Side-chain requirements of a minibinder against a transglycosylase SLT domain

A surface that mixes nonpolar side chains with charges and exposed backbone poses a chemical problem for any binder, which must cover the nonpolar parts without taking polar groups out of water and leaving them unpartnered. The target here, a transglycosylase SLT domain-containing protein, presented such a surface to a helical minibinder of 67 residues. All structures and outcomes described below were predicted by computation, and none was tested at the bench.

The target sequence was: MRTTLKLFLPIIIALSITFTSTAQPKGSFISEEAQEICVKYGEEYDICPELFMAMIEKESSGRPDVESGGCKGLMQISDRWHKDRMERLGVTDIYSVDGNIHVGADYLSELFEKYCDVGIALMVYHGEKNATTKTELSDYADWILTRSAELERMNGK

The starting binder sequence was: DLYLESRARQAKRMLKKLKKKYKGNPGIVKIAEFLIRMLESSNSTIKIFALKLIRIFMLYVKKNFPQ

Modelled complex:
């Protein structure tokens, strides 16, 4: 009797724990601040914020301090190429979360308007040869669009 | 094809924006509405074809009906 009661007590506790709903991961692994800024500029530019989140995952792995080949921060912005855009938007620190995403969103929005296709816009953003004439998406554009759809599904969209 | 979901969703956003901008032109609005319905197809080949038509259509509208 005493041994049987000791076994039942751990089982009851374990069953109670197993009914705790697992917290579903909410979208991207990038910082909460970066996700909020993606939402902010997604609303301003009428672009799915999950697209920016997927780009940040691909470009910088969510790290705001990275630089590679003159490209800087979360969305890998060339401040040399985007000097005039930064001035128009009032961005003085390209490594800032808000400033980096703002420049990237504004640039991508311009590419959307120009090329009228998100896949082509992404390939141009990436600087790919023949981006506007290719018949298929590059691995870069395919990954970002696929990841964006995954993130949207995670967000109940 | 998850990439098509994202591509189609963004194309729908662009077409809805175009409809607002050109609401005084029923021809442009009707074509945009038809293209949105094509994007809603479950057939991937129809979606891919619609994306190509949308790009052609939007570039044509920008050239010939600038605002």
């Amino acid at each position: 009797m005493r041994t049987t009661l000791k076994l039942f007590l751990p089982i009851i506790i374990a069953l109670s724990i197993t009914f705790t709903s697992t917290a579903q991961p909410k979208g991207s692994f990038i910082s909460e601040e970066a996700q909020e800024i993606c939402v902010k500029y997604g609303e301003e530019y009428d672009i799915c914020p999950e697209l920016f989140m997927a780009m940040i995952e691909k470009e910088s792995s969510g790290r705001p301090d990275v630089e590679s080949g003159g490209c800087k921060g979360l969305m890998q912005i060339s401040d040399r190429w985007h000097k005039d855009r930064m001035e128009r938007l009032g961005v003085t620190d390209i490594y800032s979360v808000d400033g980096n995403i703002h420049v990237g969103a504004d640039y991508l929005s311009e590419l959307f308007e120009k090329y009228c296709d998100v896949g082509i816009a992404l390939m141009v953003y990436h600087g790919e040869k023949n981006a506007t004439t290719k018949t298929e998406l590059s691995d870069y554009a395919d990954w970002i669009l696929t990841r964006s759809a995954e993130l949207e599904r995670m967000n109940g969209k | 094809d998850l990439y098509l979901e994202s591509r189609a969703r963004q194309a729908k956003r662009m077409l809805k924006k175009l409809k607002k901008k050109y609401k005084g032109n029923p021809g442009i609005v009707k074509i945009a509405e038809f293209l949105i319905r094509m994007l809603e197809s479950s057939n991937s080949t129809i979606k891919i074809f619609a994306l190509k038509l949308i790009r052609i259509f939007m570039l044509y509208v920008k050239k010939n009906f600038p605002q």

In the starting model, the binder's first helix ran from the target helix bearing Leu145, Ala149 and Arg153, across Val118 and Phe112, to the loop containing Asp46 and Cys48. Its third helix lay against the target's Glu113 to Ile120. A script chose mutations in the binder, and each candidate was compared with the baseline, the best design up to that point, which was initially the starting sequence.

The predicted verdict on arginine 55 to threonine was essentially unchanged binding. On the binder's third helix, Arg55 had hydrogen-bonded to the backbone of the target's Tyr115 and rested against Ile120. The shorter threonine bonded to the backbone of Cys116 instead, while the binder's Gln10 gained a bond to that of the target's Asp46. These changes appeared to balance, and the baseline was kept.

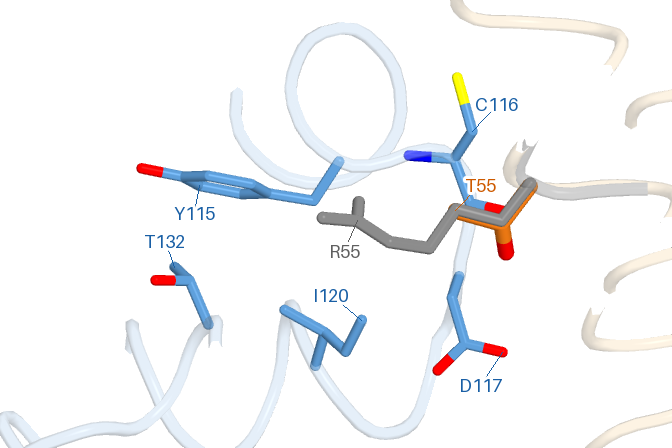
Arginine 55 to threonine near the target's Tyr115, Cys116 and Ile120, with the old side chain in gray, the new in orange and target residues in blue. Here and below, any dashes link polar atoms that lie close in one sampled model; the description keeps to bonds found in a majority of the models.

A candidate combining leucine 2 to tryptophan, glutamine 10 to valine and arginine 55 to methionine was predicted to bind far more loosely than the baseline. Leu2 had lain against the target's Thr146, Ala149 and Arg153, Gln10 against Phe112 and Val118, and Arg55 beside Tyr115. The candidate could not be placed reliably on the target, so the responsible mutation remained unknown.

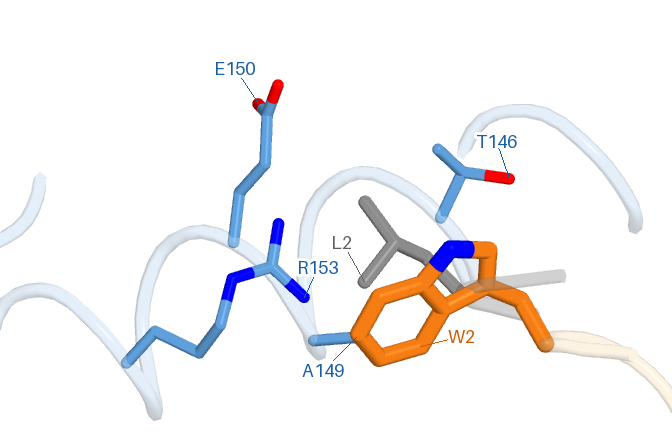
Leucine 2 to tryptophan beside the target's Thr146, Ala149 and Arg153.

With lysine 20 to arginine and methionine 58 to leucine, predicted binding went up. Lys20, on the first helix, had lacked a stable partner, whereas arginine, with its longer reach, formed a salt bridge to the target's Asp46. On the third helix, leucine preserved methionine's nonpolar contact with the target's Cys116, and the binder's Gln10 gained a hydrogen bond to the Asp46 backbone. Neither mutation could be credited alone, and both entered the new baseline.

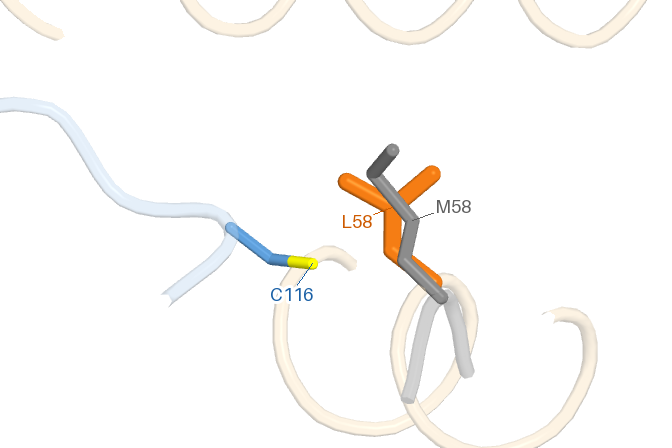
Methionine 58 to leucine next to the target's Cys116.

Leucine 2 to valine with arginine 7 to asparagine gave what was probably, by prediction, a much worse binder. Valine touched only the target's Leu145, abandoning leucine's patch from Thr146 to Arg153. Asparagine replaced arginine's salt bridge to the target's Asp117 with hydrogen bonds to Asp117 and the Val118 backbone. The binder shifted and its Glu5 parted from the target's Arg153, suggesting that the new bonds did not repay a displaced first helix.

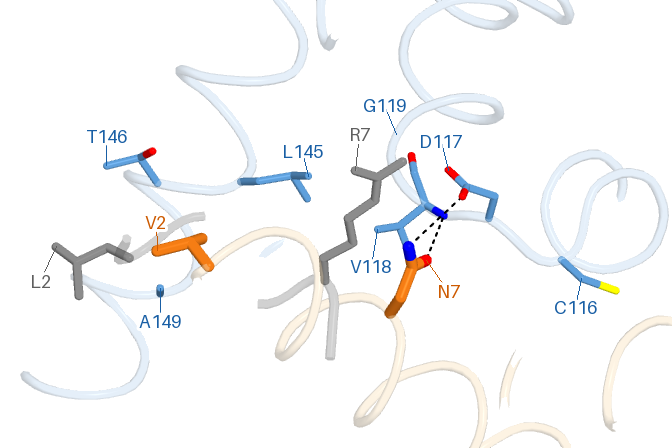
Leucine 2 to valine and arginine 7 to asparagine near the target's Asp117, Val118, Leu145 and Ala149.

Glutamate 5 to glutamine with arginine 13 to histidine hurt predicted binding badly. Glu5 had paired with the target's Arg153, and Arg13 with Asp46. Neutral glutamine merely grazed Ala149, histidine retained only the contact with Cys48, and the binder's Leu2 lost its hold on Arg153. Removing charge pairs at separate points along the first helix plausibly loosened it, though their individual costs were unresolved.

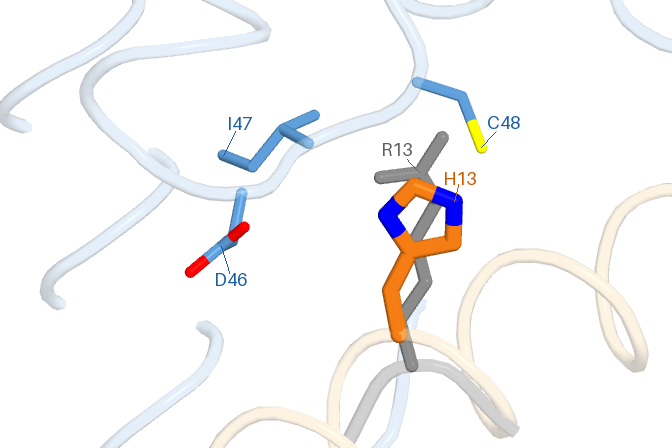
Arginine 13 to histidine beside the target's Asp46, Ile47 and Cys48.

For arginine 7 to glutamine, the computed verdict was favorable. Arginine had formed a salt bridge with the target's Asp117 while lying across Val118, Leu137 and Leu145. Glutamine touched only Leu145, and the binder's Arg55 settled against the target's Cys116 and Asp117. A bulky cation may have been costly among those nonpolar side chains despite its salt bridge. Gln7 was carried into the baseline.

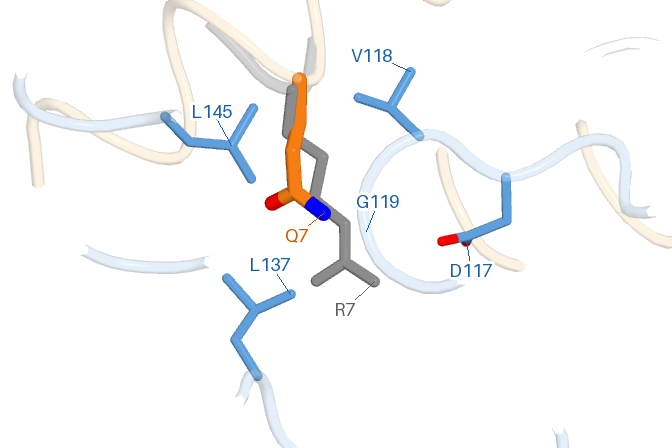
Arginine 7 to glutamine among the target's Asp117, Val118, Leu137 and Leu145.

The verdict on arginine 55 to threonine, made on this newer baseline, was reduced predicted binding. Threonine hydrogen-bonded to the target's Asp117 and the Cys116 backbone, but gave up arginine's bond to the Tyr115 backbone and its packing along Cys116, Asp117 and Ile120. The same mutation had earlier been neutral, so Arg55 may have mattered more once Arg7 no longer engaged Asp117.

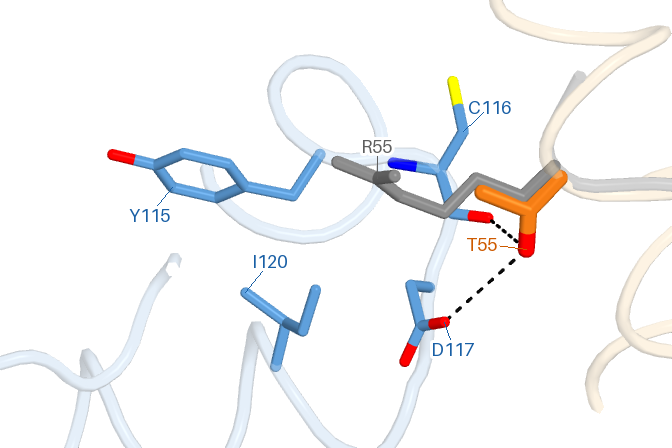
Arginine 55 to threonine beside the target's Tyr115, Cys116, Asp117 and Ile120.

Leucine 58 to tryptophan with lysine 62 to asparagine was expected to bind much more weakly than the baseline. Tryptophan kept leucine's contact with the target's Cys116 and added a hydrogen bond to the Glu113 backbone. Asparagine, however, scarcely reached Glu113, where lysine had bonded to the backbone of both Glu113 and Lys114. Far away, the binder's Leu2 and Glu5 came off the target's Arg153, as though the mutations had tilted the whole binder.

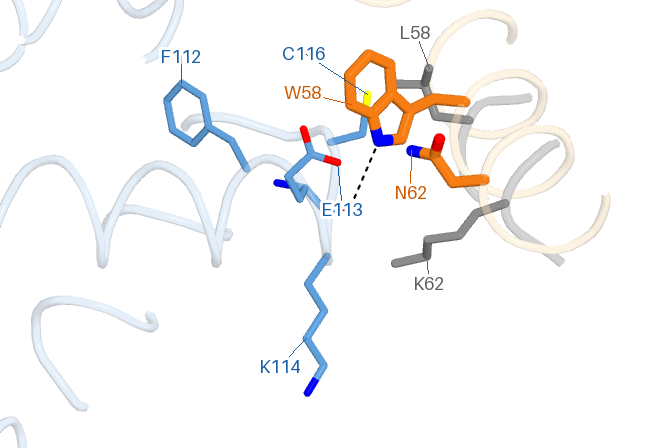
Leucine 58 to tryptophan and lysine 62 to asparagine near the target's Glu113, Lys114 and Cys116.

With leucine 2 to alanine, arginine 55 to tyrosine and leucine 58 to alanine, modelled binding fell steeply. The alanines removed nonpolar bulk that had met the target's Ala149 and Cys116, respectively, and tyrosine put a rigid ring where a flexible cation had reached the Tyr115 backbone. No dependable arrangement emerged, leaving these as possible causes only.

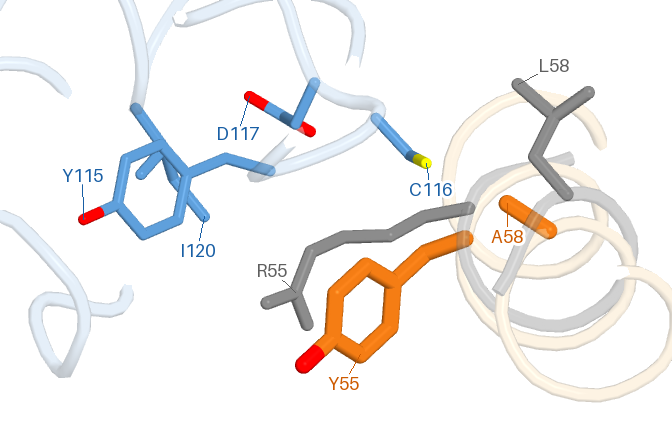
Arginine 55 to tyrosine and leucine 58 to alanine, superimposed on the baseline pose, near the target's Tyr115, Cys116 and Asp117.

Leucine 2 to glycine alone produced a far poorer predicted binder. Lacking a side chain, glycine only brushed the target's Leu145, Thr146 and Ala149, and the binder's Ser6 lost its hydrogen bond to the Ala149 backbone. Leucine therefore seemed to anchor this end of the helix, although glycine's low helix propensity may have added to the loss.

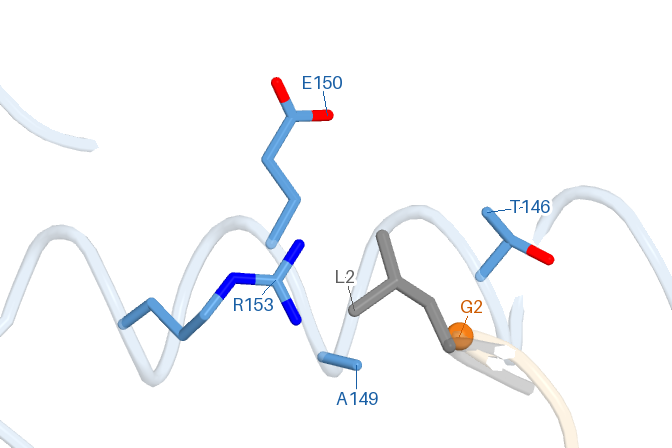
Leucine 2 to glycine opposite the target's Thr146, Ala149 and Arg153.

Glutamine 10 to isoleucine, methionine 14 to lysine and arginine 20 to lysine together severely impaired predicted binding, and the model found no convincing complex. Gln10 had hydrogen-bonded to the backbone of the target's Asp46 and Cys48 while touching Ile47, Phe112 and Val118, and isoleucine could not supply such bonds. Lysine 14 also introduced charge where methionine had met the target's Cys116, and the arginine paired with Asp46 was gone. Any of these could have contributed.

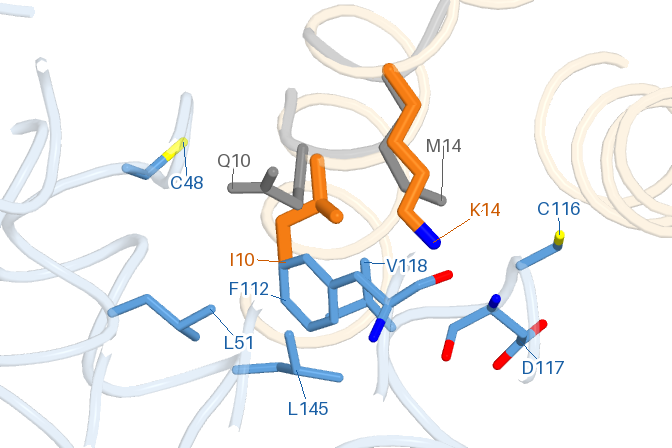
Glutamine 10 to isoleucine and methionine 14 to lysine, overlaid on the baseline pose, near the target's Cys48, Phe112, Cys116 and Val118.

For serine 6 to phenylalanine with leucine 59 to glutamine, the computed verdict was strongly unfavorable. Ser6 had sat close enough to bond to the backbone of the target's Leu145 and Ala149, probably leaving little room for a ring. Glutamine also made the side chain facing the target's Cys116 polar. Without a trustworthy model of the complex, the two effects could not be separated.

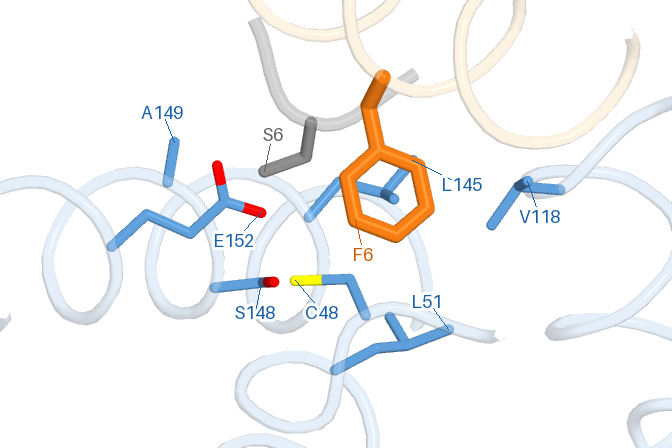
Serine 6 to phenylalanine near the target's Leu145, Ser148 and Ala149.

The predicted verdict on arginine 20 to lysine alone was no appreciable change in binding. The salt bridge to the target's Asp46 disappeared, while the binder's Arg13 came into contact with that residue. This peripheral bridge thus seemed dispensable, which cautioned against crediting it for the earlier gain. The baseline retained Arg20.

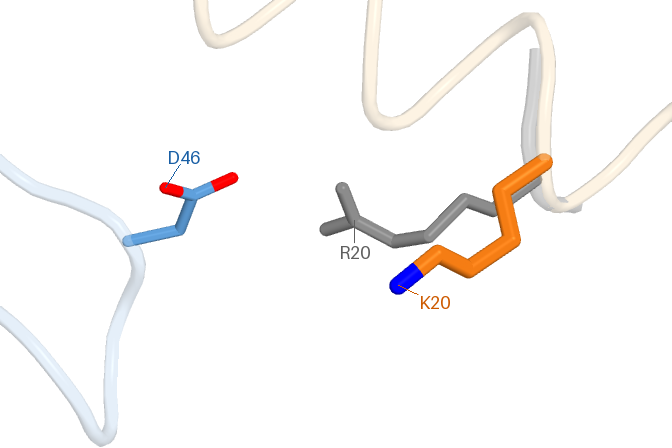
Arginine 20 to lysine near the target's Asp46.

Glutamine 7 to glutamate with glutamine 10 to lysine was modelled as far looser than the baseline, with no settled position on the target. Gln7 had touched the target's Leu145, and Gln10 had lain between the Cys48 loop and Phe112 and Val118. Both mutations brought charge into largely nonpolar surroundings, where shedding water would presumably be expensive.

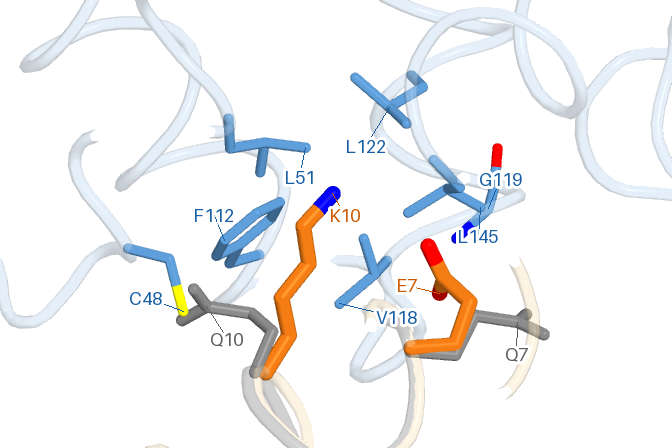
Glutamine 7 to glutamate and glutamine 10 to lysine, superimposed on the baseline pose, near the target's Cys48, Phe112, Val118 and Leu145.

With glutamine 10 to isoleucine, arginine 13 to leucine and arginine 20 to lysine, predicted binding dropped sharply, and the binder's placement was again uncertain. Leucine replaced an arginine lying on the target's Ile47 and Cys48, and isoleucine removed the amide that had bonded to the same loop. Since Lys20 alone had been tolerated, suspicion fell on positions 10 and 13.

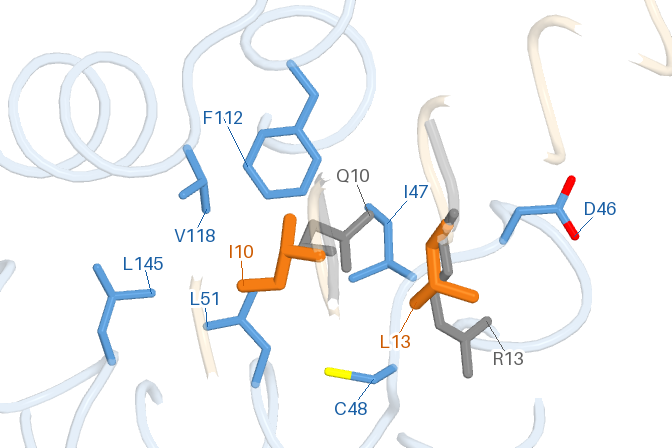
Glutamine 10 to isoleucine and arginine 13 to leucine near the target's Asp46, Ile47, Cys48 and Phe112.

Arginine 9 to alanine with arginine 13 to tyrosine was probably a neutral change in predicted binding. Alanine surrendered the salt bridge to the target's Glu152 and the contact with Cys48. Tyrosine lay against Asp46 and Cys48, covering the loop much as arginine had. Neither arginine appeared indispensable, although a gain from one mutation could have masked a loss from the other. The baseline stood.

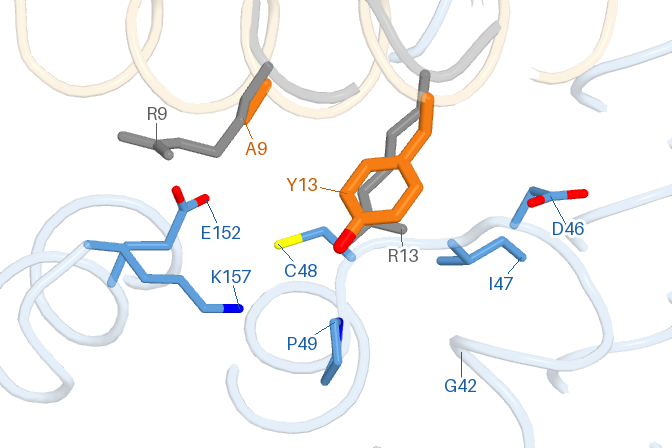
Arginine 9 to alanine and arginine 13 to tyrosine near the target's Asp46, Cys48 and Glu152.

Serine 6 to asparagine greatly harmed predicted binding, leaving no credible bound arrangement. Asparagine can form hydrogen bonds as serine does, but it is larger. Given how closely Ser6 had approached the backbone of the target's Leu145 and Ala149, crowding was the likeliest explanation.

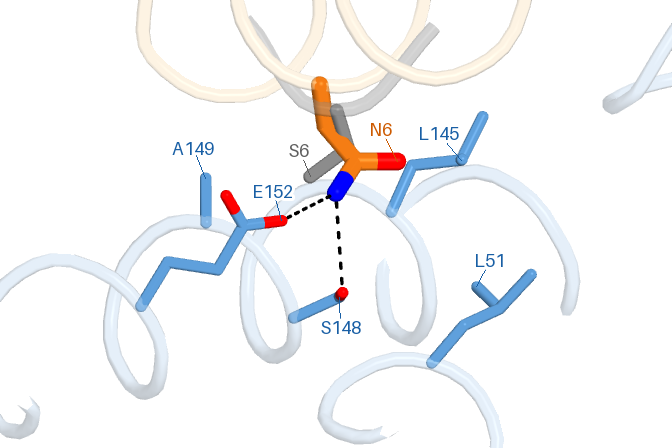
Serine 6 to asparagine beside the target's Leu145, Ser148 and Ala149.

For tyrosine 3 to alanine, serine 6 to alanine and leucine 59 to lysine, the computed verdict was favorable. Both alanines touched the target's Leu145, although tyrosine's contact with Leu137 and serine's backbone hydrogen bonds were lost. Lysine still lay on the target's Cys116, presumably through its aliphatic stem, and the binder's Met14 and Lys17 gained contacts with the target's Phe112 and Asp46, respectively. Small, helix-favoring residues may have seated the first helix better, but no mutation was isolated. All three joined the baseline.

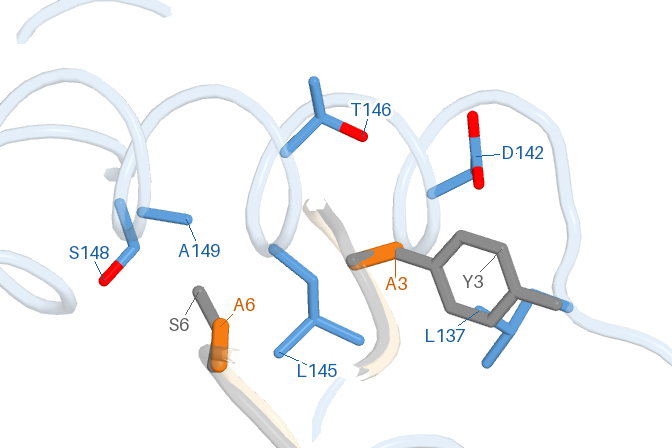
Tyrosine 3 to alanine and serine 6 to alanine near the target's Leu137, Leu145 and Ala149.

The verdict on alanine 6 to threonine was reduced predicted binding. Threonine kept the contact with the target's Leu145 and restored hydrogen bonds to the backbone of Leu145 and Ala149, yet these evidently did not pay for its branched bulk or weaker helix propensity. As with asparagine, size seemed to matter more here than hydrogen bonding, and Ala6 was retained.

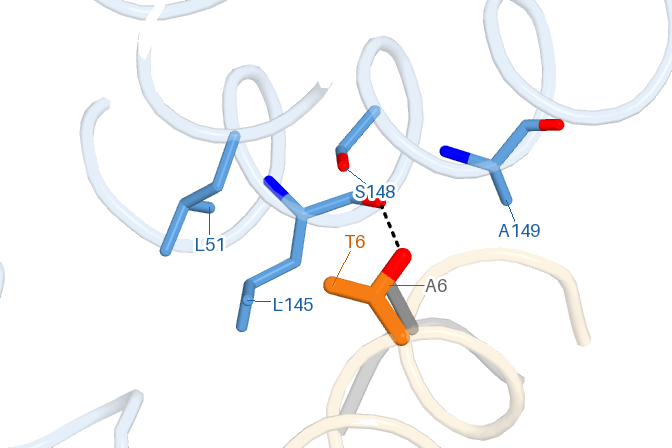
Alanine 6 to threonine beside the target's Leu145, Ser148 and Ala149.

The best design overall therefore carried Ala3, Ala6, Gln7, Arg20, Leu58 and Lys59. It was predicted to bind far better than the starting design, through a confidently modelled interface.

Its sequence was: DLALEAQARQAKRMLKKLKRKYKGNPGIVKIAEFLIRMLESSNSTIKIFALKLIRIFLKYVKKNFPQ

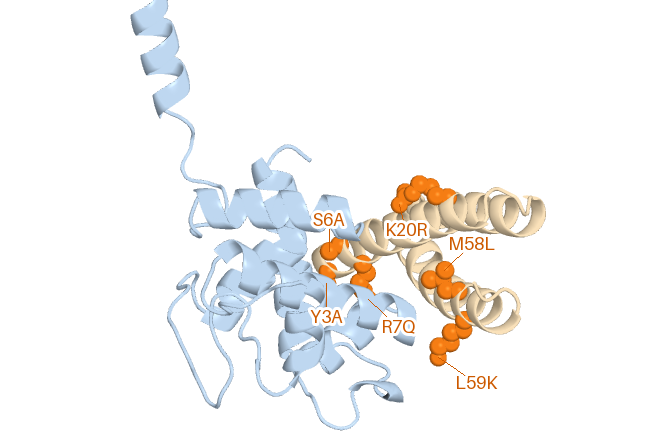
The final complex, with the target in pale blue, the binder in pale orange and side chains that differ from the start as orange spheres.

Taken together, the predictions favored a first helix lying close against the target, with leucine at position 2 on the target's Thr146, Ala149 and Arg153, a side chain as small as alanine or serine at position 6, and neutral glutamine rather than arginine at position 7 beside the target's Leu145. They also supported keeping the binder's Gln10, whose amide bonded to the target's Asp46 and Cys48 backbone, and Glu5, which paired with the target's Arg153, although both were only ever changed alongside other residues. Around the target's Cys116, the favored design offered aliphatic surface from positions 14, 58 and 59, while its long, basic Arg55 and Lys62 reached the target backbone from Glu113 to Tyr115. Binder positions 9, 13 and 20 appeared more forgiving. The predictions argued against stripping the side chain from position 2, enlarging position 6 or shortening position 55 once Gln7 was present and, less directly, against charged or purely nonpolar replacements for Gln10. An added hydrogen bond or salt bridge was no assurance of tighter predicted binding where the side chain fitted poorly.